# Reshaping a minibinder against Arcpr_1116, one swap at a time

An arginine in the target's C-terminal tail stood out at this binding site, held by the starting binder between acidic and hydrophobic side chains. The target was the UPF0292 protein Arcpr_1116 from Archaeoglobales, and the binder was a three-helix miniprotein of 65 residues. All structures and outcomes described here were computed rather than measured.

Target sequence: MINYGDFIKALEELIERARDGAVVLVEGRRDVKALRELGVEGKILPISNIPRAKLIELVEGDVIILTDWDEKGERLKREIFEKLLSNGVVADVSIRRKIFSAVNVTEVEDLAKLVFKLHTHPRPL

Starting binder: NEEDFLAILRILGFLLRRIFKENGKVFTKEHQKRAKALFKKRYDAFIKEQISFDDIIDEFIKSLQ

Co-folded model of the target and the binder:
Amino acid sequence: MINYGDFIKALEELIERARDGAVVLVEGRRDVKALRELGVEGKILPISNIPRAKLIELVEGDVIILTDWDEKGERLKREIFEKLLSNGVVADVSIRRKIFSAVNVTEVEDLAKLVFKLHTHPRPL
Amino acid sequence: NEEDFLAILRILGFLLRRIFKENGKVFTKEHQKRAKALFKKRYDAFIKEQISFDDIIDEFIKSLQ
Repeated sequence: MINYGDFIKALEELIERARDGAVVLVEGRRDVKALRELGVEGKILPISNIPRAKLIELVEGDVIILTDWDEKGERLKREIFEKLLSNGVVADVSIRRKIFSAVNVTEVEDLAKLVFKLHTHPRPL
Repeated sequence: NEEDFLAILRILGFLLRRIFKENGKVFTKEHQKRAKALFKKRYDAFIKEQISFDDIIDEFIKSLQ
């Protein structure tokens, strides 16, 4: 069962944080595309395409880790969280929990599909 | 109840803001007020599954013309 109210609320928090300068870390390029489709702007970095040392150089300040809700995604979240912490950055992992607690998919790339199910055609204004 | 009304209204607002952005337009506070008023009128039909988000969105957009 999807709690769309909670999902949209968490998604709006993500969108606002990213607009205000937070860097969003995802696993791959398909996740970046999905978040862009949902209206997330700002800096979204695909971890699988960036060496860990370079990742540390690209982030500082406000960081959000949004990896898949599965064993691989949890391991990657923990690895990146600990690496950033050792370099003085405490990443946010709570938005990831809020999003995936509200939905029935486990992959970030599938999140945009949930919104598309709510309406079925483009609407020119 | 009021909690359900507000949660669904949040979803409607999110969908409308996305539609406006896709058209290069800004969804204003006045648009949100009008969407809330429309949803209030359609709430019973919506929770009884007699109409969809598509129906409410179509009605809202038509009201802008």

Each round made one swap in the best design so far, and only improvements were carried forward.

## Round 1: F14H

F14, in binder helix 1, lay against target I8, L11 and V115. Swapping it for histidine was predicted to be strongly unfavorable. No reliable bound pose emerged, perhaps because the smaller, more polar ring suited these hydrophobic neighbors poorly.

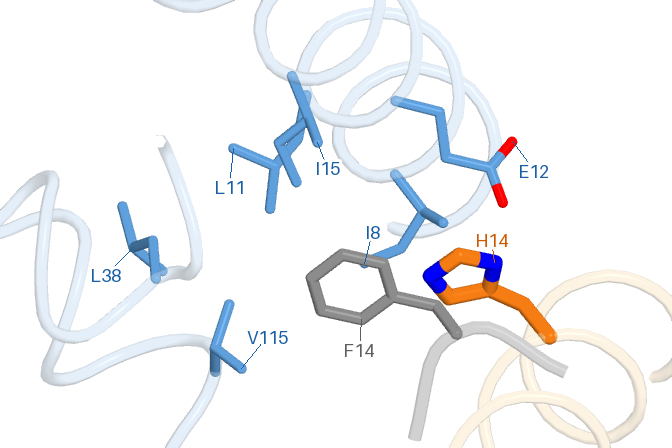
F14H near target I8, L11 and V115, with the old side chain in gray, the new one in orange and target residues in blue. The close-ups each come from a single predicted structure, whose polar contacts are dashed; the discussion ignores those that don't recur across predictions.

## Round 2: I11Y

Binder I11, also in helix 1, touched target Y4 and I8. Under I11Y, predicted affinity moved sharply upward, and the swap was kept.

The pose shifted, with tyrosine lying against target I8, L11 and V115 and hydrogen bonding to the L38 backbone. Binder E3 gained a salt bridge to target K9, and binder D4 settled on target G5, near the like-charged D6. Meanwhile, binder R10 and F14 lost some packing. Tyrosine probably helped by covering a hydrophobic patch while anchoring its hydroxyl at the edge.

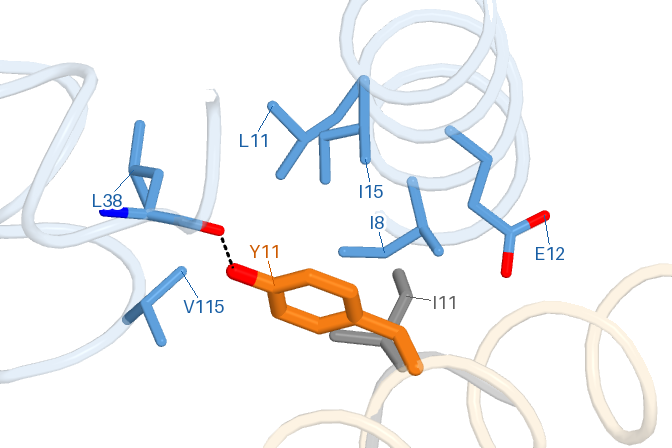
I11Y near target I8, L11, L38 and V115, with the old binder laid onto the new pose.

## Round 3: E49V

E49, in a binder loop, rested on target I2 and hydrogen bonded to its backbone. Valine was scored in its place, and the predicted verdict was a loss. It touched target Y4 instead, which apparently did not make up for a hydrogen bond its side chain could not form.

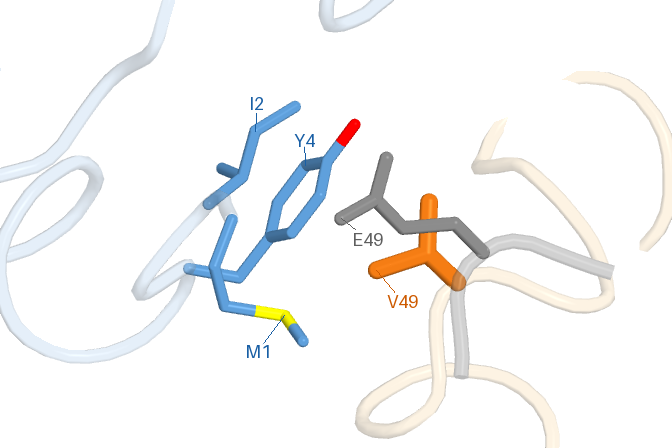
E49V beside target M1, I2 and Y4.

## Round 4: L15R

L15, in binder helix 1, only grazed target V115 and F116. Arginine here was computed to be highly unfavorable. The variant had no dependable pose, which suggested little tolerance for a long, charged side chain despite the light contact.

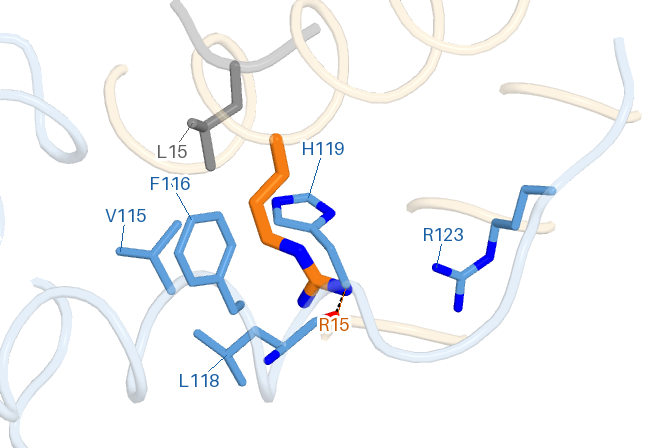
L15R near target V115, F116 and R123.

## Round 5: A7G

A7, in binder helix 1, sat against target K9. With A7G, expected affinity fell steeply. The binder could not be placed with confidence. Glycine removed the contacting methyl group and may also have loosened the helix.

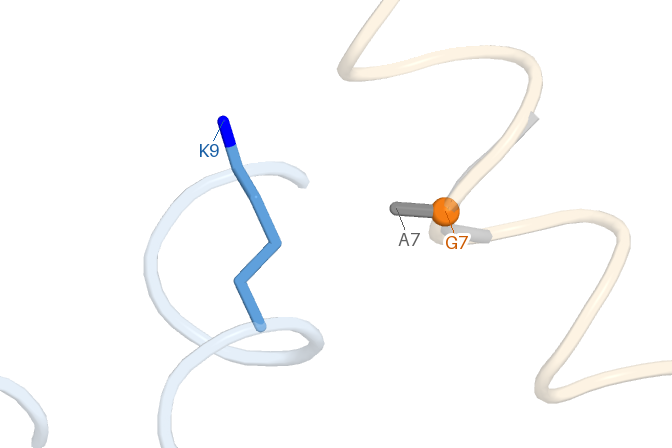
A7G beside target K9, with the variant laid onto the earlier design's pose.

## Round 6: D4N

D4, early in binder helix 1, touched target G5 and formed a salt bridge with K9, close to the acidic D6. The computed verdict on D4N was a loss. Asparagine kept the G5 contact and hydrogen bonded to K9, while binder I8 slipped off target I8. The salt bridge seemed to be worth more than any relief from repulsion.

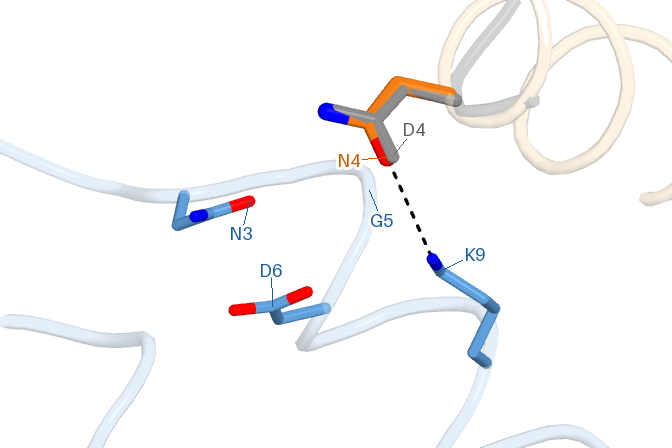
D4N among target G5, D6 and K9.

## Round 7: I57M

I57, in binder helix 3, leaned on target R123. The swap to methionine had essentially no predicted effect and was not kept. Methionine retained R123 and reached target F116, but binder I8 lost touch with target I8, so the changes may have offset each other.

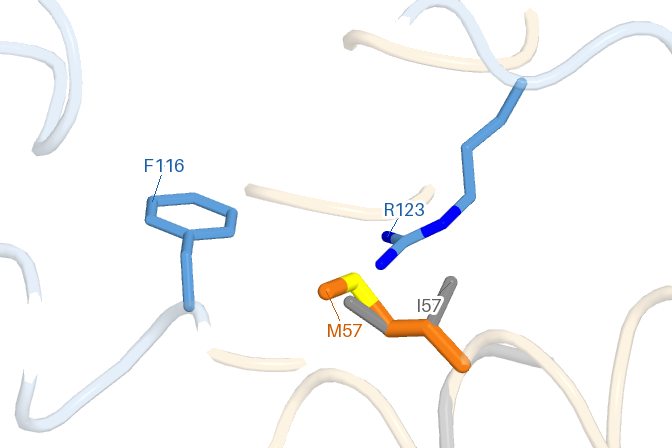
I57M beside target F116 and R123.

## Round 8: Y11H

Binder Y11 covered target I8, L11 and V115 and bonded to the L38 backbone. Under Y11H, modelled affinity dropped sharply. No convincing pose was found. Histidine was probably too short and polar to cover the patch and reach that backbone.

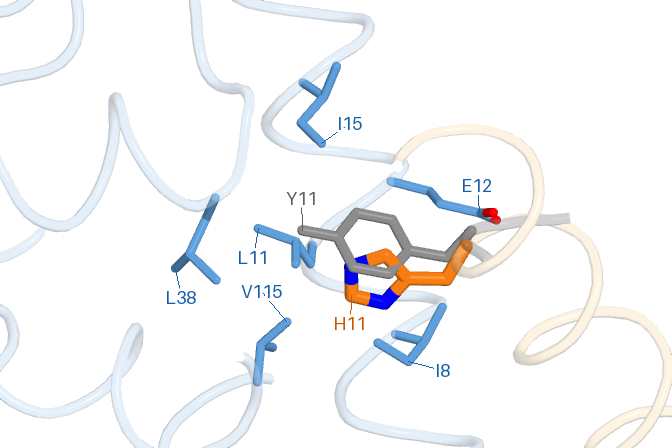
Y11H near target I8, L11, L38 and V115, with the variant laid onto the earlier design's pose.

## Round 9: F53A

F53, in binder helix 3, nestled against target Y4, I8 and V115. Scoring F53A gave a predicted loss. Alanine retained only V115, with which it added a backbone-to-backbone hydrogen bond. Binder R18 and E49 lost their bonds to the target backbone, and binder I8 left target G5. Removing the ring likely left a gap and unsettled the wider interface.

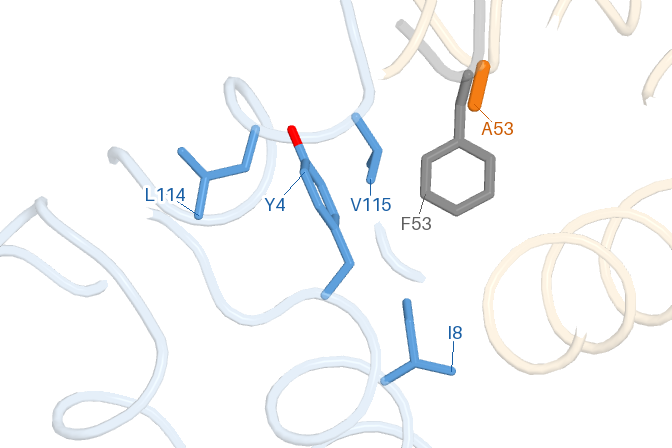
F53A among target Y4, I8 and V115.

## Round 10: F14R

In the shifted pose, binder F14 rested on target G39. Replacing it with arginine was predicted to be favorable, and F14R joined I11Y in the best design so far.

Arginine touched target I15 and formed a salt bridge with E12, which binder R10 gave up. Combining charge pairing with packing apparently outweighed the nearby positive charge of target R19. Histidine had been tried here before the pose shifted, so the two swaps were not directly comparable, though it also lacked arginine's reach and dependable charge.

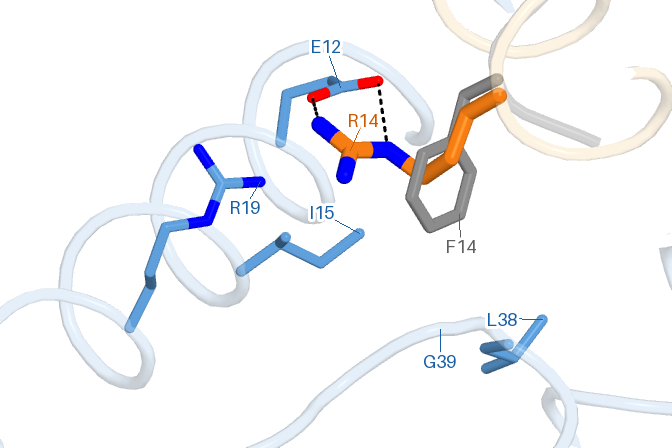
F14R near target E12, I15, R19 and G39.

## Round 11: E49W

Binder E49 now touched target M1 and I2, still bonding to the I2 backbone. Under E49W, predicted affinity moved far downward. Tryptophan contacted target I2, Y4 and L114, and binder D55 gained a salt bridge to target K117. The missing hydrogen bond and added bulk may have outweighed these gains, though the contacts did not explain so large a drop.

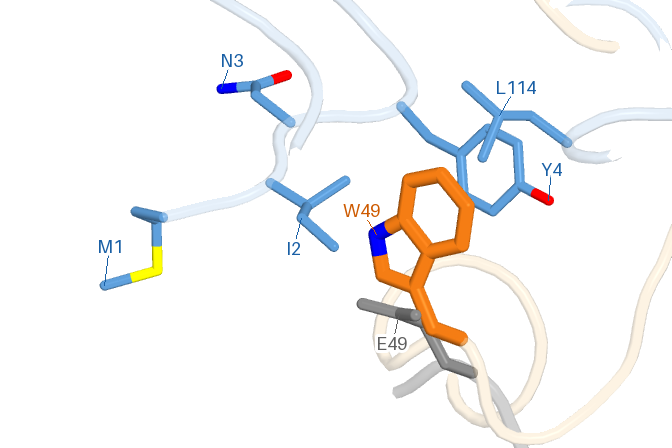
E49W near target M1, I2, Y4 and L114.

## Round 12: Y11Q

Binder Y11 still spanned target I8, L11 and V115 and the L38 backbone. The modelled verdict on Y11Q was a heavy loss. As with histidine, no trustworthy pose appeared. Hydrogen-bonding ability seemed insufficient without tyrosine's ring and reach.

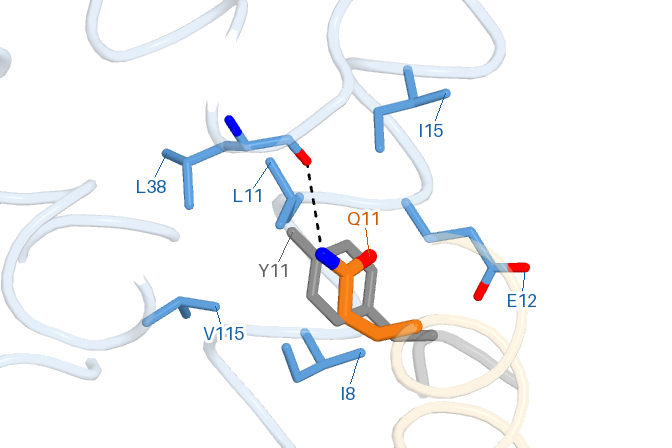
Y11Q near target I8, L11, L38 and V115.

## Round 13: F20T

F20, late in binder helix 1, lay against the target's last residue, L125. Threonine here was predicted to be very unfavorable. It still touched L125, while binder E49 lost target M1. These contacts left the large effect unexplained, although threonine offered less hydrophobic surface and may have weakened the helix.

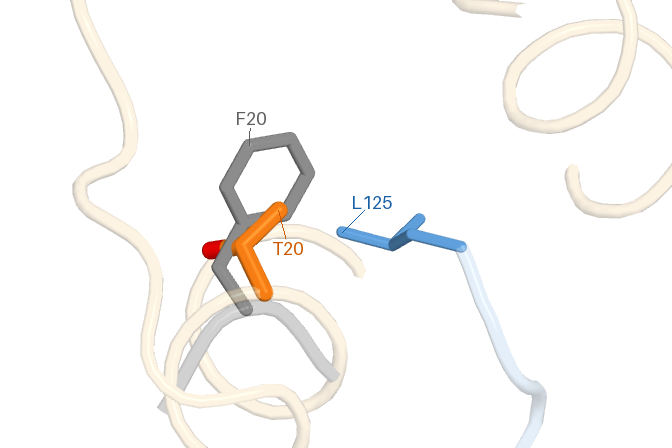
F20T beside target L125.

## Round 14: A7R

Binder A7 again started out against target K9. Under A7R, computed affinity moved downward. Arginine touched target I8 and K9, bringing positive charges together. Binder R10 regained its salt bridge with target E12, but binder E3 and D4 lost theirs with K9, and binder I8 left target G5. Disrupting the charge pairing around K9 was the likely cost.

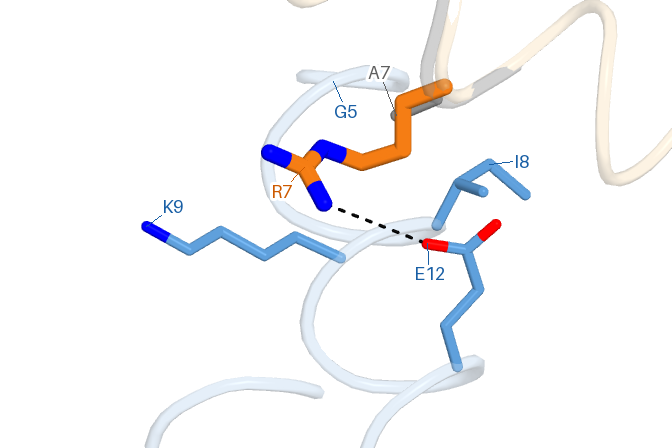
A7R near target I8, K9 and E12.

## Round 15: D4Q

Binder D4 sat on target G5 and paired with K9. D4Q was scored, with a large loss as the predicted verdict. Glutamine kept G5 and hydrogen bonded to target N3, but the salt bridge was gone. Binder E49, F53 and D54 also lost contacts with target M1, Y4 and L118, respectively. Together with D4N, this suggested that the negative charge mattered.

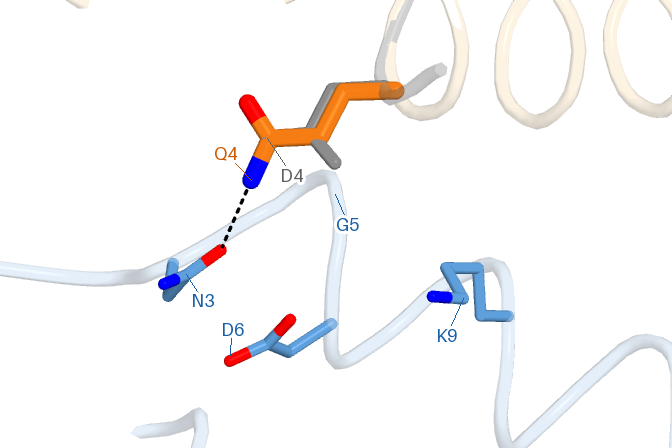
D4Q among target N3, G5 and K9.

## Round 16: I8K

I8, in binder helix 1, fitted against target Y4, G5 and I8. The swap to lysine was modelled as strongly unfavorable. No reliable pose remained, plausibly because burying a charge on this largely nonpolar surface was too costly.

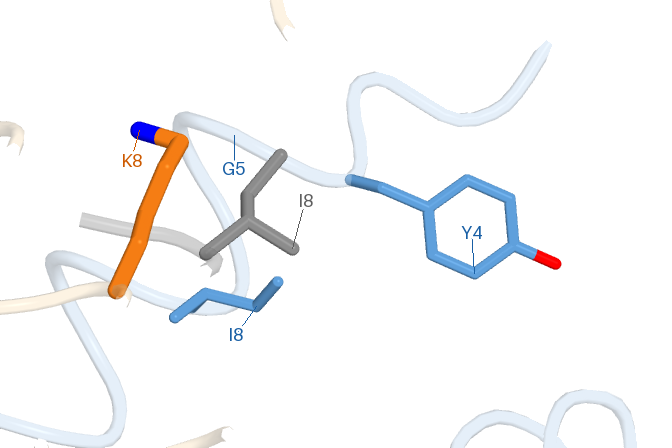
Binder I8K beside target Y4, G5 and I8.

## Round 17: E49N

Binder E49 held target M1 and I2 through packing and its bond to the I2 backbone. With E49N, expected affinity declined. Asparagine merely brushed target M1, I2 and Y4. Binder D54 lost its bond to target L118, and binder R14 no longer sat close to target R19. Asparagine was probably too short to preserve the I2 bond, which valine and tryptophan had also lost.

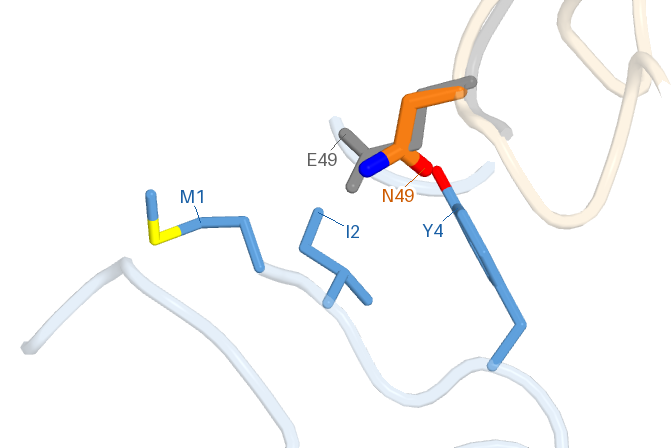
E49N near target M1, I2 and Y4.

## What this target wants from a binder

The best design overall was I11Y/F14R. It had a confidently modelled interface and was predicted to bind far better than the start.

Final binder: NEEDFLAILRYLGRLLRRIFKENGKVFTKEHQKRAKALFKKRYDAFIKEQISFDDIIDEFIKSLQ

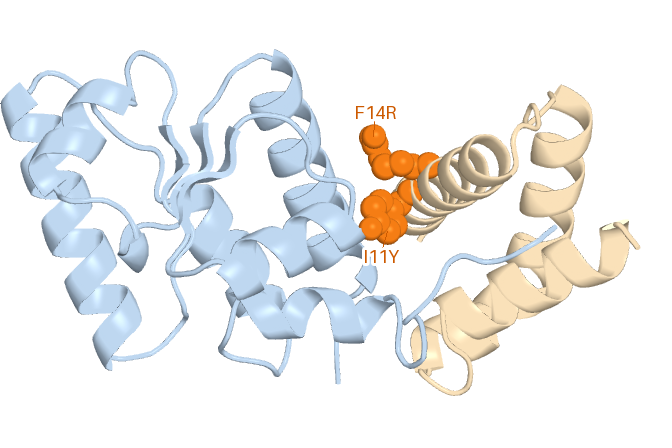
The final complex, with the target in pale blue, the binder in pale orange and the I11Y/F14R side chains as orange spheres.

At the center of the interface, the predictions favored tyrosine at binder position 11, covering target I8, L11 and V115 while bonding to the L38 backbone. They also favored hydrophobic bulk at binder I8 and F53, near target Y4, and at binder F20, against target L125.

Around that center, they favored complementary charges: binder D4 for target K9 and, with Y11 present, binder R14 for target E12. Alanine suited binder position 7, and glutamate at 49 best held the target's N-terminus. Binder D54 and D58 paired with target R123 but were never varied, while binder position 57 accepted isoleucine or methionine.

The predictions argued against positive charge at binder positions 7, 8 and 15, glycine at 7, neutral amides at 4, 11 and 49, histidine at 11 or 14, and small residues at 20 or 53. They also disfavored trading the hydrogen bond at position 49 for new hydrophobic contacts.